The target is a colicin immunity protein from Acinetobacter.

Target sequence: MDYNQLIDKIEKFVNKDDISLKNTQEIEVLLENLIIKDELITETILFLASYRPGGGEYMNDESQITQQLNKVLVLLKSEY

Starting nanobody: EVQLLESGGGLVQPGGSLRLSCAASGFDFDKYTMSWVRQAPGKGPEWVSGIVARTGRTYYAASVKGRFTISRDNSKNTLYLQMNSLRAEDTAVYYCAAGGEWLSFRGGGPRGQGTLVTVSS

In silico complex, binder last:
């Protein structure tokens, strides 16, 4: 697994370059394949699984996802 | 119009088992990731388990992993939590939550009445 691909996709979401469901679903898969056993990763997968652009009742919006993904970026970059 | 009705709680001895149910109505149940959240007396809510709608994958808090099993039956609009090897610290009111509602639950409170689980000798 290449952390660079995961970091690139996360940064595109956070910078609003790609806030699509396709991108968040790809990030979800990459997170699921990480070896890291950390509750932050599990929590983030669940955040992404309930994401909808623009939000909605019972759905996370871009701001909620961005806040969560920034925490993941800190974790991933500190592992390097 | 959204309703979540939790049931199956009760008084049980340590080491015992219970199965919780959550009957859902008023929304397209099979499209939503579902979670169980619990709240012990005098404490804030604690996420327990989740099941992802798209993939069916299940996730558990470390405190319950290996003892609890989440499942769903989309044909019955029902979410389940099988709780085995119960401990005193599992005592709480258990609530189900749809989608990102468990985040709002921390800020806005539960939608259902919940179901009380008491683990005591």
């Amino acid at each position: 697994m290449d952390y660079n691909q995961l970091i690139d996709k996360i940064e595109k979401f956070v910078n609003k370059d790609d806030i699509s469901l396709k991108n968040t679903q790809e990030i979800e898969v990459l997170l699921e394949n990480l070896i890291i056993k950390d509750e932050l990763i599990t929590e983030t997968i669940l955040f992404l699984a309930s994401y909808r652009p623009g939000g909605g009742e019972y759905m996370n919006d871009e701001s909620q996802i961005t806040q969560q993904l920034n925490k993941v970026l800190v974790l991933l970059k500190s592992e390097y | 119009e959204v309703q979540l009705l939790e049931s199956g709680g009760g008084l049980v001895q340590p080491g015992g088992s219970l199965r919780l149910s959550c009957a859902a109505s008023g929304f397209d149940f099979d499209k939503y990731t579902m979670s169980w959240v619990r709240q012990a007396p005098g404490k804030g809510p604690e996420w327990v388990s989740g099941i992802v709608a798209r993939t069916g994958r299940t996730y558990y808090a470390a405190s319950v992993k290996g003892r609890f099993t989440i499942s769903r039956d989309n044909s019955k609009n029902t979410l389940y939590l099988q709780m085995n090897s119960l401990r005193a610290e599992d005592t709480a009111v258990y609530y189900c939550a749809a989608g990102g509602e468990w985040l709002s639950f921390r800020g806005g409170g539960p939608r259902g009445q919940g179901t009380l689980v008491t683990v005591s000798s």

Every structure and outcome here reflects a computational view of the interface, not a laboratory measurement.

The first trial makes the substitution R54E in the binder's CDR2, and the binder is now predicted to bind less readily. In the template, meaning the best design so far, R54 rests against target Q25 and forms a salt bridge with target E28. With glutamate, the binder cannot be placed reliably, probably because an attraction between opposite charges has become a repulsion.

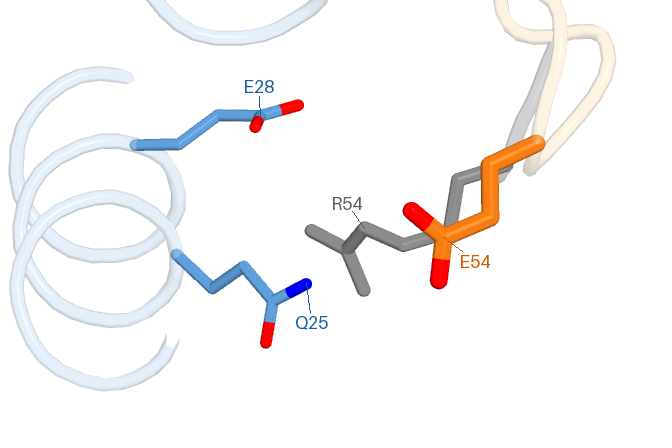
R54E beside target Q25 and E28, with the old side chain gray, the new one orange and target residues blue. In every panel, a dashed line is a polar contact in that particular model; the text goes by what most predictions agree on, which may be fewer bonds.

As far as predicted binding goes, R54H is neutral. Histidine gives up the salt bridge and the contact with target Q25, but hydrogen-bonds to target E28 and leans on target A49. A polar bond to E28 may therefore serve about as well as an ion pair. The template keeps arginine.

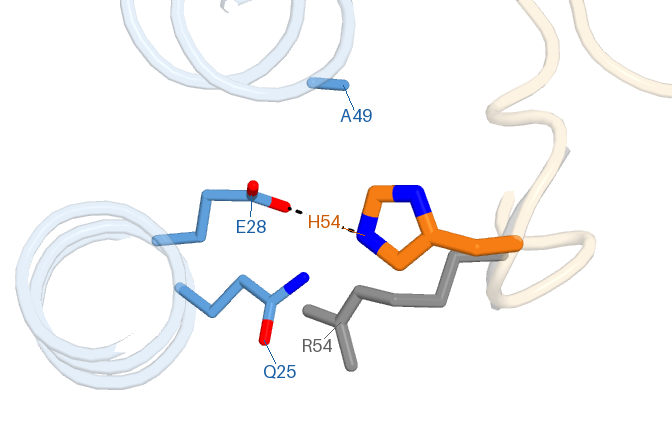
R54H with target Q25, E28 and A49.

The A98R variant, altered in CDR3, is expected to bind worse. The template's alanine lies against target Y58, whereas arginine leaves the complex without a dependable arrangement. A long, charged side chain probably cannot fit where a methyl group meets the ring.

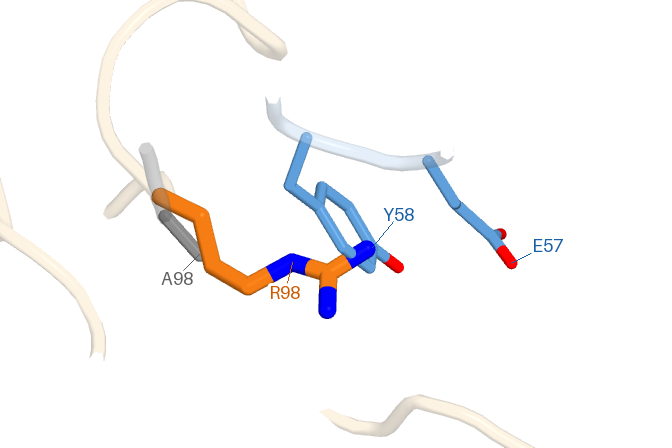
A98R laid onto the template's pose, near target E57 and Y58.

Carrying W102Y in CDR3, the binder is predicted to bind much as before. Tryptophan spreads across target E43, L46 and F47 on a helix, while tyrosine only grazes F47. The contacts do not explain why this loss costs so little. The template retains W102.

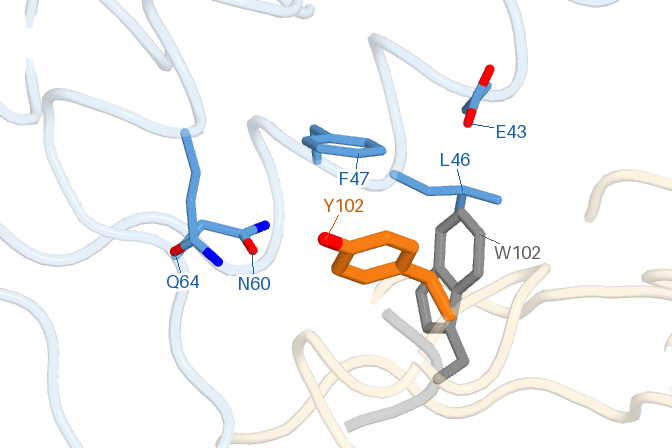
W102Y with target E43, L46, F47, N60 and Q64.

For modelled binding, the CDR1 substitution K31E is beneficial. Lysine has no lasting contact with the target, and glutamate only brushes target R52 and M59. The gain may be electrostatic, since a negative charge near R52 can attract it without close packing. E31 enters the template.

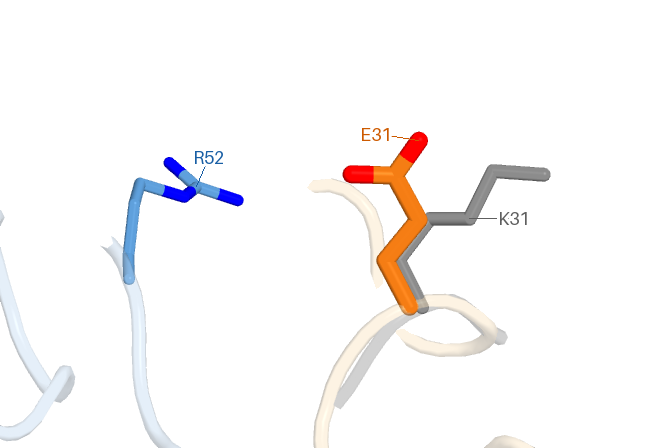
K31E near target R52.

The A98V variant is predicted to bind worse than this new template. Valine touches target Y58 just as alanine does, so no lost partner accounts for the result. Taken with the arginine trial, it suggests that space here is too tight even for a modest, nonpolar enlargement.

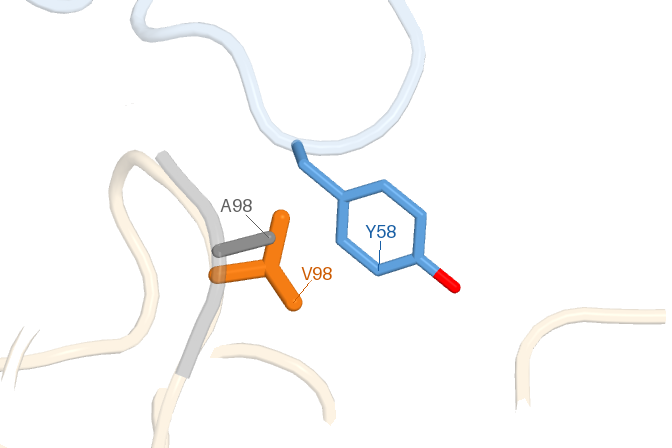
A98V beside target Y58.

With G99A and E101Q together in CDR3, the binder is expected to bind less readily. A99 presses on target Y58, which glycine only skimmed, and Q101 keeps its Y58 contact while adding a hydrogen bond to target Q64. However, binder G100 trades its backbone-to-backbone hydrogen bond with Y58 for a bond to target S50, and binder W102 leaves target L46. The loop appears to shift unfavorably, though this trial alone cannot assign the cause.

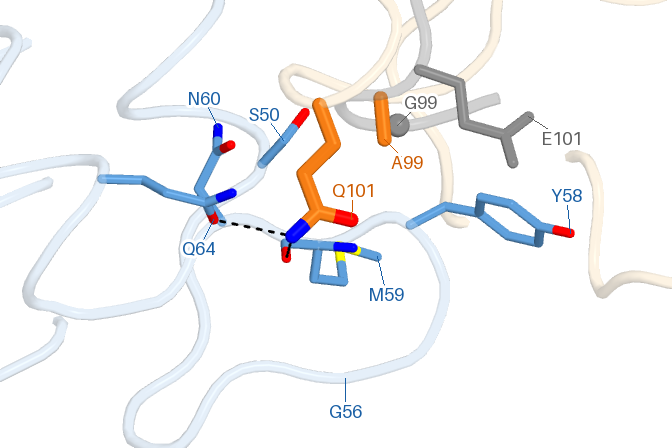
G99A and E101Q with target S50, G56, Y58, M59, N60 and Q64.

In terms of predicted binding, pairing A98E with E101Y is strongly detrimental. Both original residues lie against target Y58, and the variant finds no convincing position on the target. Crowding at binder position 98 would agree with the earlier trials, but the tyrosine may also contribute.

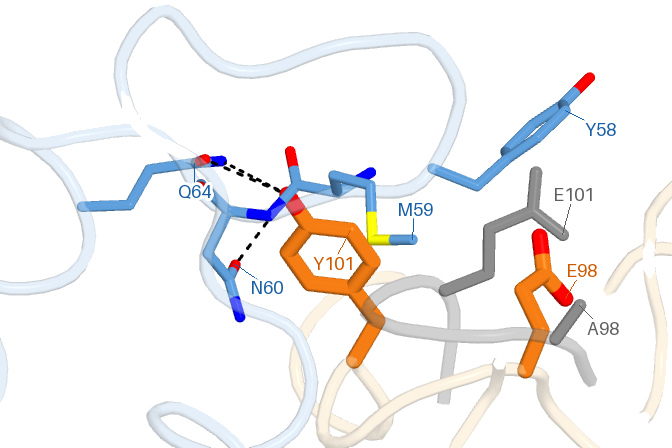
A98E and E101Y with target Y58, M59, N60 and Q64.

The variant with G99A alone is computed to bind worse. Like glycine, alanine only skims target S50 and Y58. Although binder Y59 gains contact with target L46, binder W102 again loses it, and the backbone bond between binder G100 and target Y58 again disappears. Alanine is thus sufficient for both losses, perhaps because the loop needs a backbone shape that glycine adopts more easily.

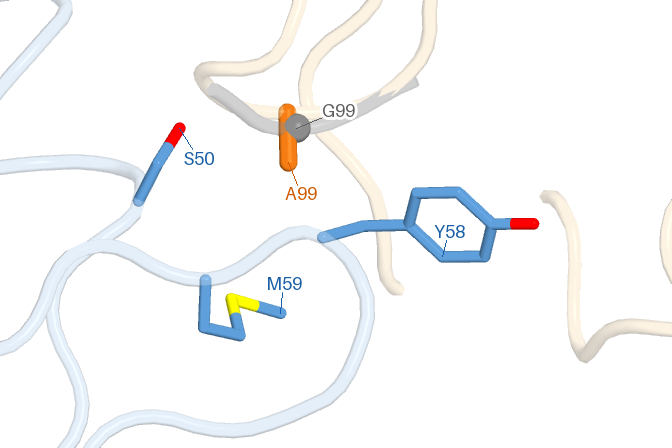
G99A with target S50, Y58 and M59.

Given R54Y, the binder is predicted to engage the target less readily. Arginine's contacts with target Q25 and E28 vanish, and tyrosine finds no consistent partner. The comparison with histidine suggests that a ring is acceptable here when it can still bond to E28.

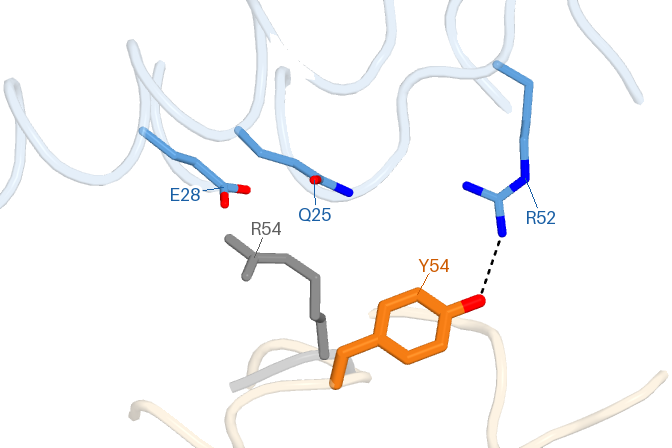
R54Y with target Q25, E28 and R52.

As far as modelled binding goes, R54N combined with E101L is detrimental. The template uses these positions to bridge to target E28 and to touch target Y58, and the variant's placement is uncertain. Asparagine may be too short to reach E28, but its effect cannot be separated from the leucine's.

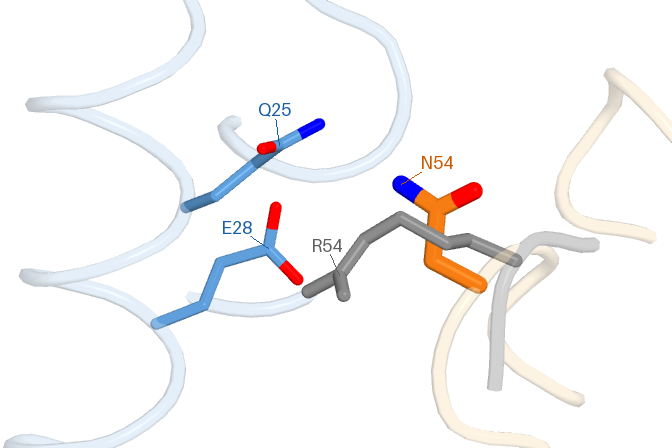
R54N with target Q25 and E28.

The T55R variant, changed in CDR2, is expected to bind worse. Threonine hardly reaches target E28, while arginine lies against it and forms salt bridges with both E28 and target E32. Meanwhile, binder R54 loses its own bridge to E28. The neighboring arginines seem to compete for one carboxylate, so the new ion pairs may displace an interaction instead of reinforcing it.

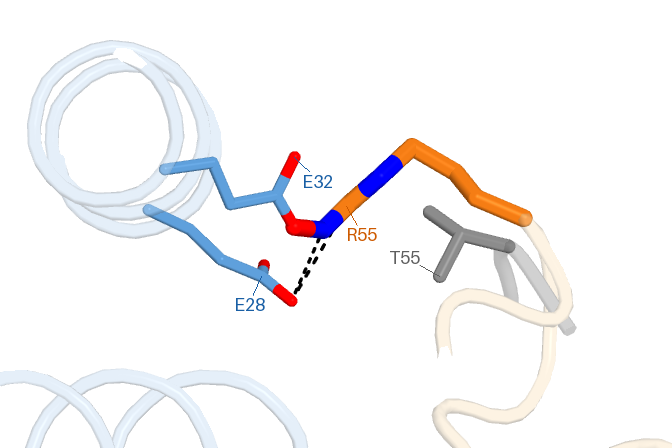
T55R with target E28 and E32.

With L103V in CDR3, the binder is now predicted to bind more readily. Leucine and valine both sit against target F47, so the contacts leave the gain unexplained. The shorter, less flexible valine may simply fit the ring with less strain. V103 joins E31 in the template.

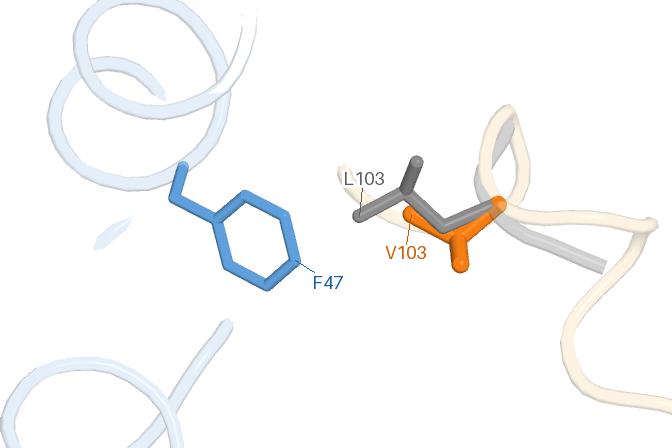
L103V beside target F47.

For computed binding, the CDR3 pair G100T and R106K is beneficial. T100 preserves the backbone-to-backbone bond with target Y58, adds a hydrogen bond to that residue's backbone, and nestles against target Y58, M59 and N60. At binder position 106, a hydrogen bond to N60 gives way to a glancing contact with target E43, and the binder's framework residue R111 lets go of Y58. Threonine's hydroxyl and methyl groups offer a plausible explanation, but neither substitution is tested alone. Both pass into the template.

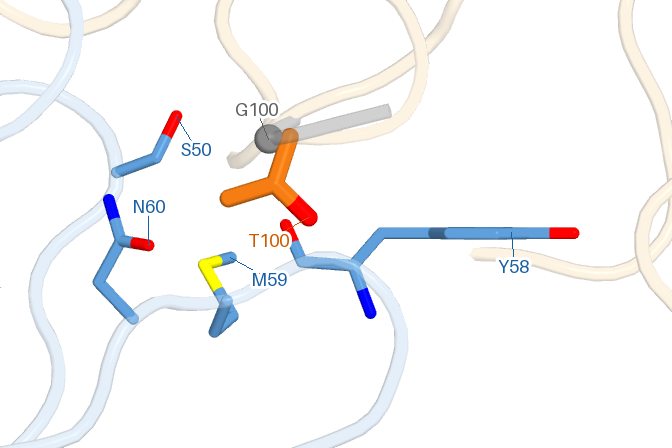
G100T with target S50, Y58, M59 and N60.

The variant combining A98Y and G99R is predicted to bind far worse. In the current template, both small residues lightly touch target Y58, and G99 also skims target S50. With two bulky replacements, no trustworthy complex emerges, which fits the view that this stretch of CDR3 has little room to spare.

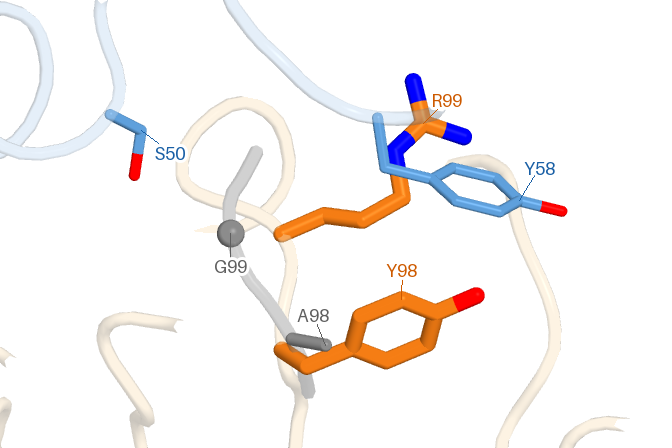
A98Y and G99R with target S50 and Y58.

Bearing Y59R in CDR2, the binder is expected to bind far less readily. The tyrosine hydrogen-bonds to target E32 and lies across target E32, T42 and I45. Arginine could in principle pair with E32, yet the variant has no well-defined binding mode. A complementary charge is apparently no replacement for the ring and its hydroxyl.

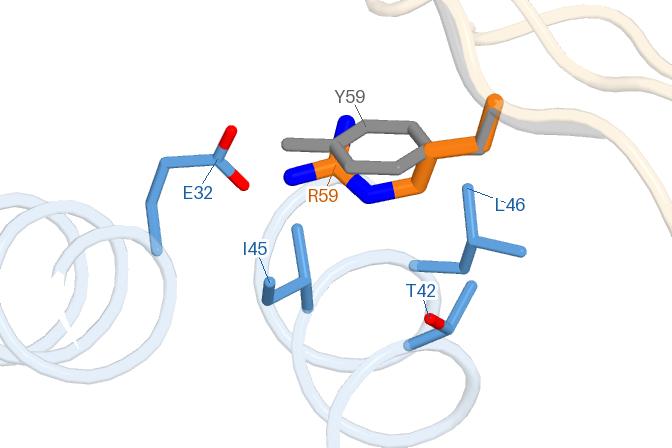
Y59R laid onto the template's pose, near target E32, T42, I45 and L46.

Where predicted binding is concerned, Y59Q is strongly detrimental. Of tyrosine's partners, glutamine keeps only target I45. Binder T100 also loses its added bond to target Y58 and its contact with target N60. New contacts from binder W47 to target T42 and from binder R111 to Y58 do not compensate. Both replacements of Y59 point to a need for a rigid side chain that covers the helical surface while reaching E32.

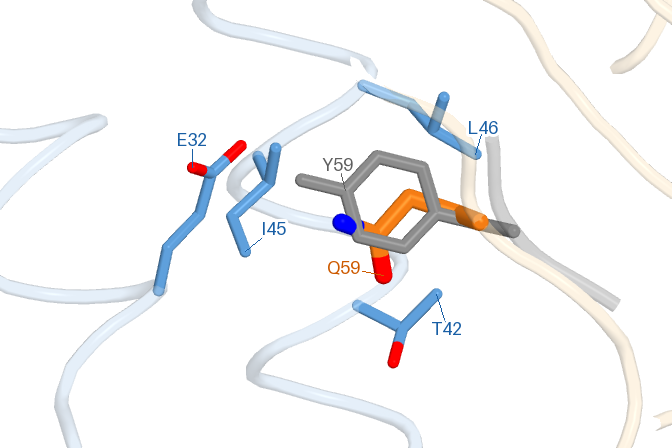
Y59Q with target E32, T42, I45 and L46.

The W102F variant is modelled as binding worse. Phenylalanine retains tryptophan's contacts with target E43, L46 and F47. Farther off, binder A98 and R111 engage target Y58, while binder T100 loses its added hydrogen bond to that residue. The smaller ring may seat the loop differently, or it may miss the polar group that tryptophan and tyrosine share. Tyrosine was tried on an earlier template, however, and the contacts do not settle the matter.

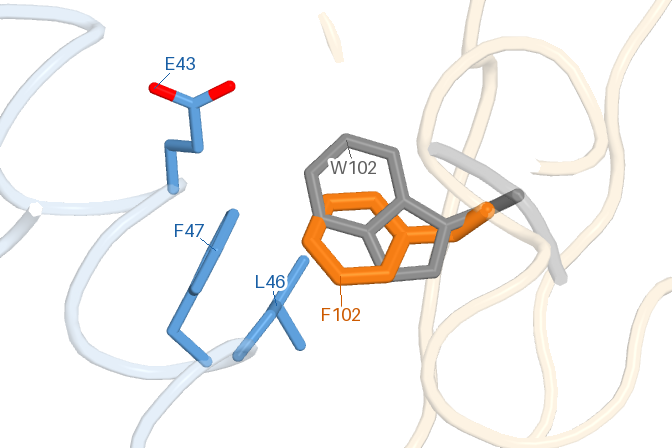
W102F with target E43, L46 and F47.

The best design overall carries K31E, G100T, L103V and R106K. It is predicted to bind far better than the starting nanobody, with moderate confidence in the modelled interface.

Final sequence: EVQLLESGGGLVQPGGSLRLSCAASGFDFDEYTMSWVRQAPGKGPEWVSGIVARTGRTYYAASVKGRFTISRDNSKNTLYLQMNSLRAEDTAVYYCAAGTEWVSFKGGGPRGQGTLVTVSS

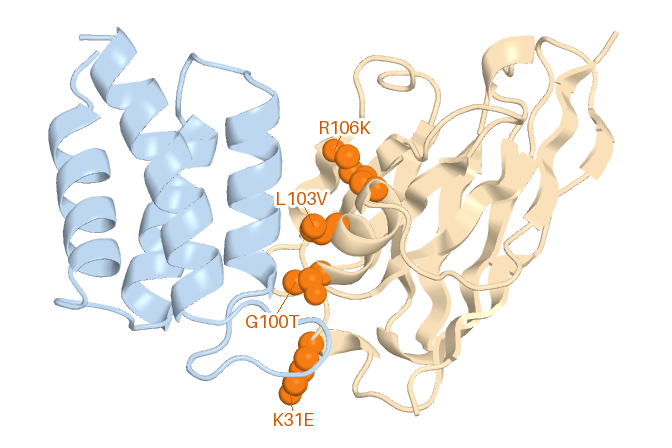
The whole final complex, with the target pale blue, the binder pale orange and the side chains that differ from the start as orange spheres.

Against the target's helices, the predictions favor tyrosine at binder position 59, bonding to target E32 and covering target T42 and I45. They also favor a polar partner for target E28, either arginine or histidine, at binder position 54. Near target F47, they prefer tryptophan at binder position 102, with tyrosine tolerated in the one setting tried, and valine over leucine at 103.

Against the target loop around Y58, they favor small residues at binder positions 98 and 99 and an intact backbone bond from position 100, best seen with T100 accompanied by K106. Glutamate suits binder position 31, near target R52. The changes they discourage in the binder are enlarging A98 or G99, putting glutamate or tyrosine at 54, adding a competing arginine at 55, using phenylalanine at 102, and exchanging the ring of Y59 for a flexible polar chain.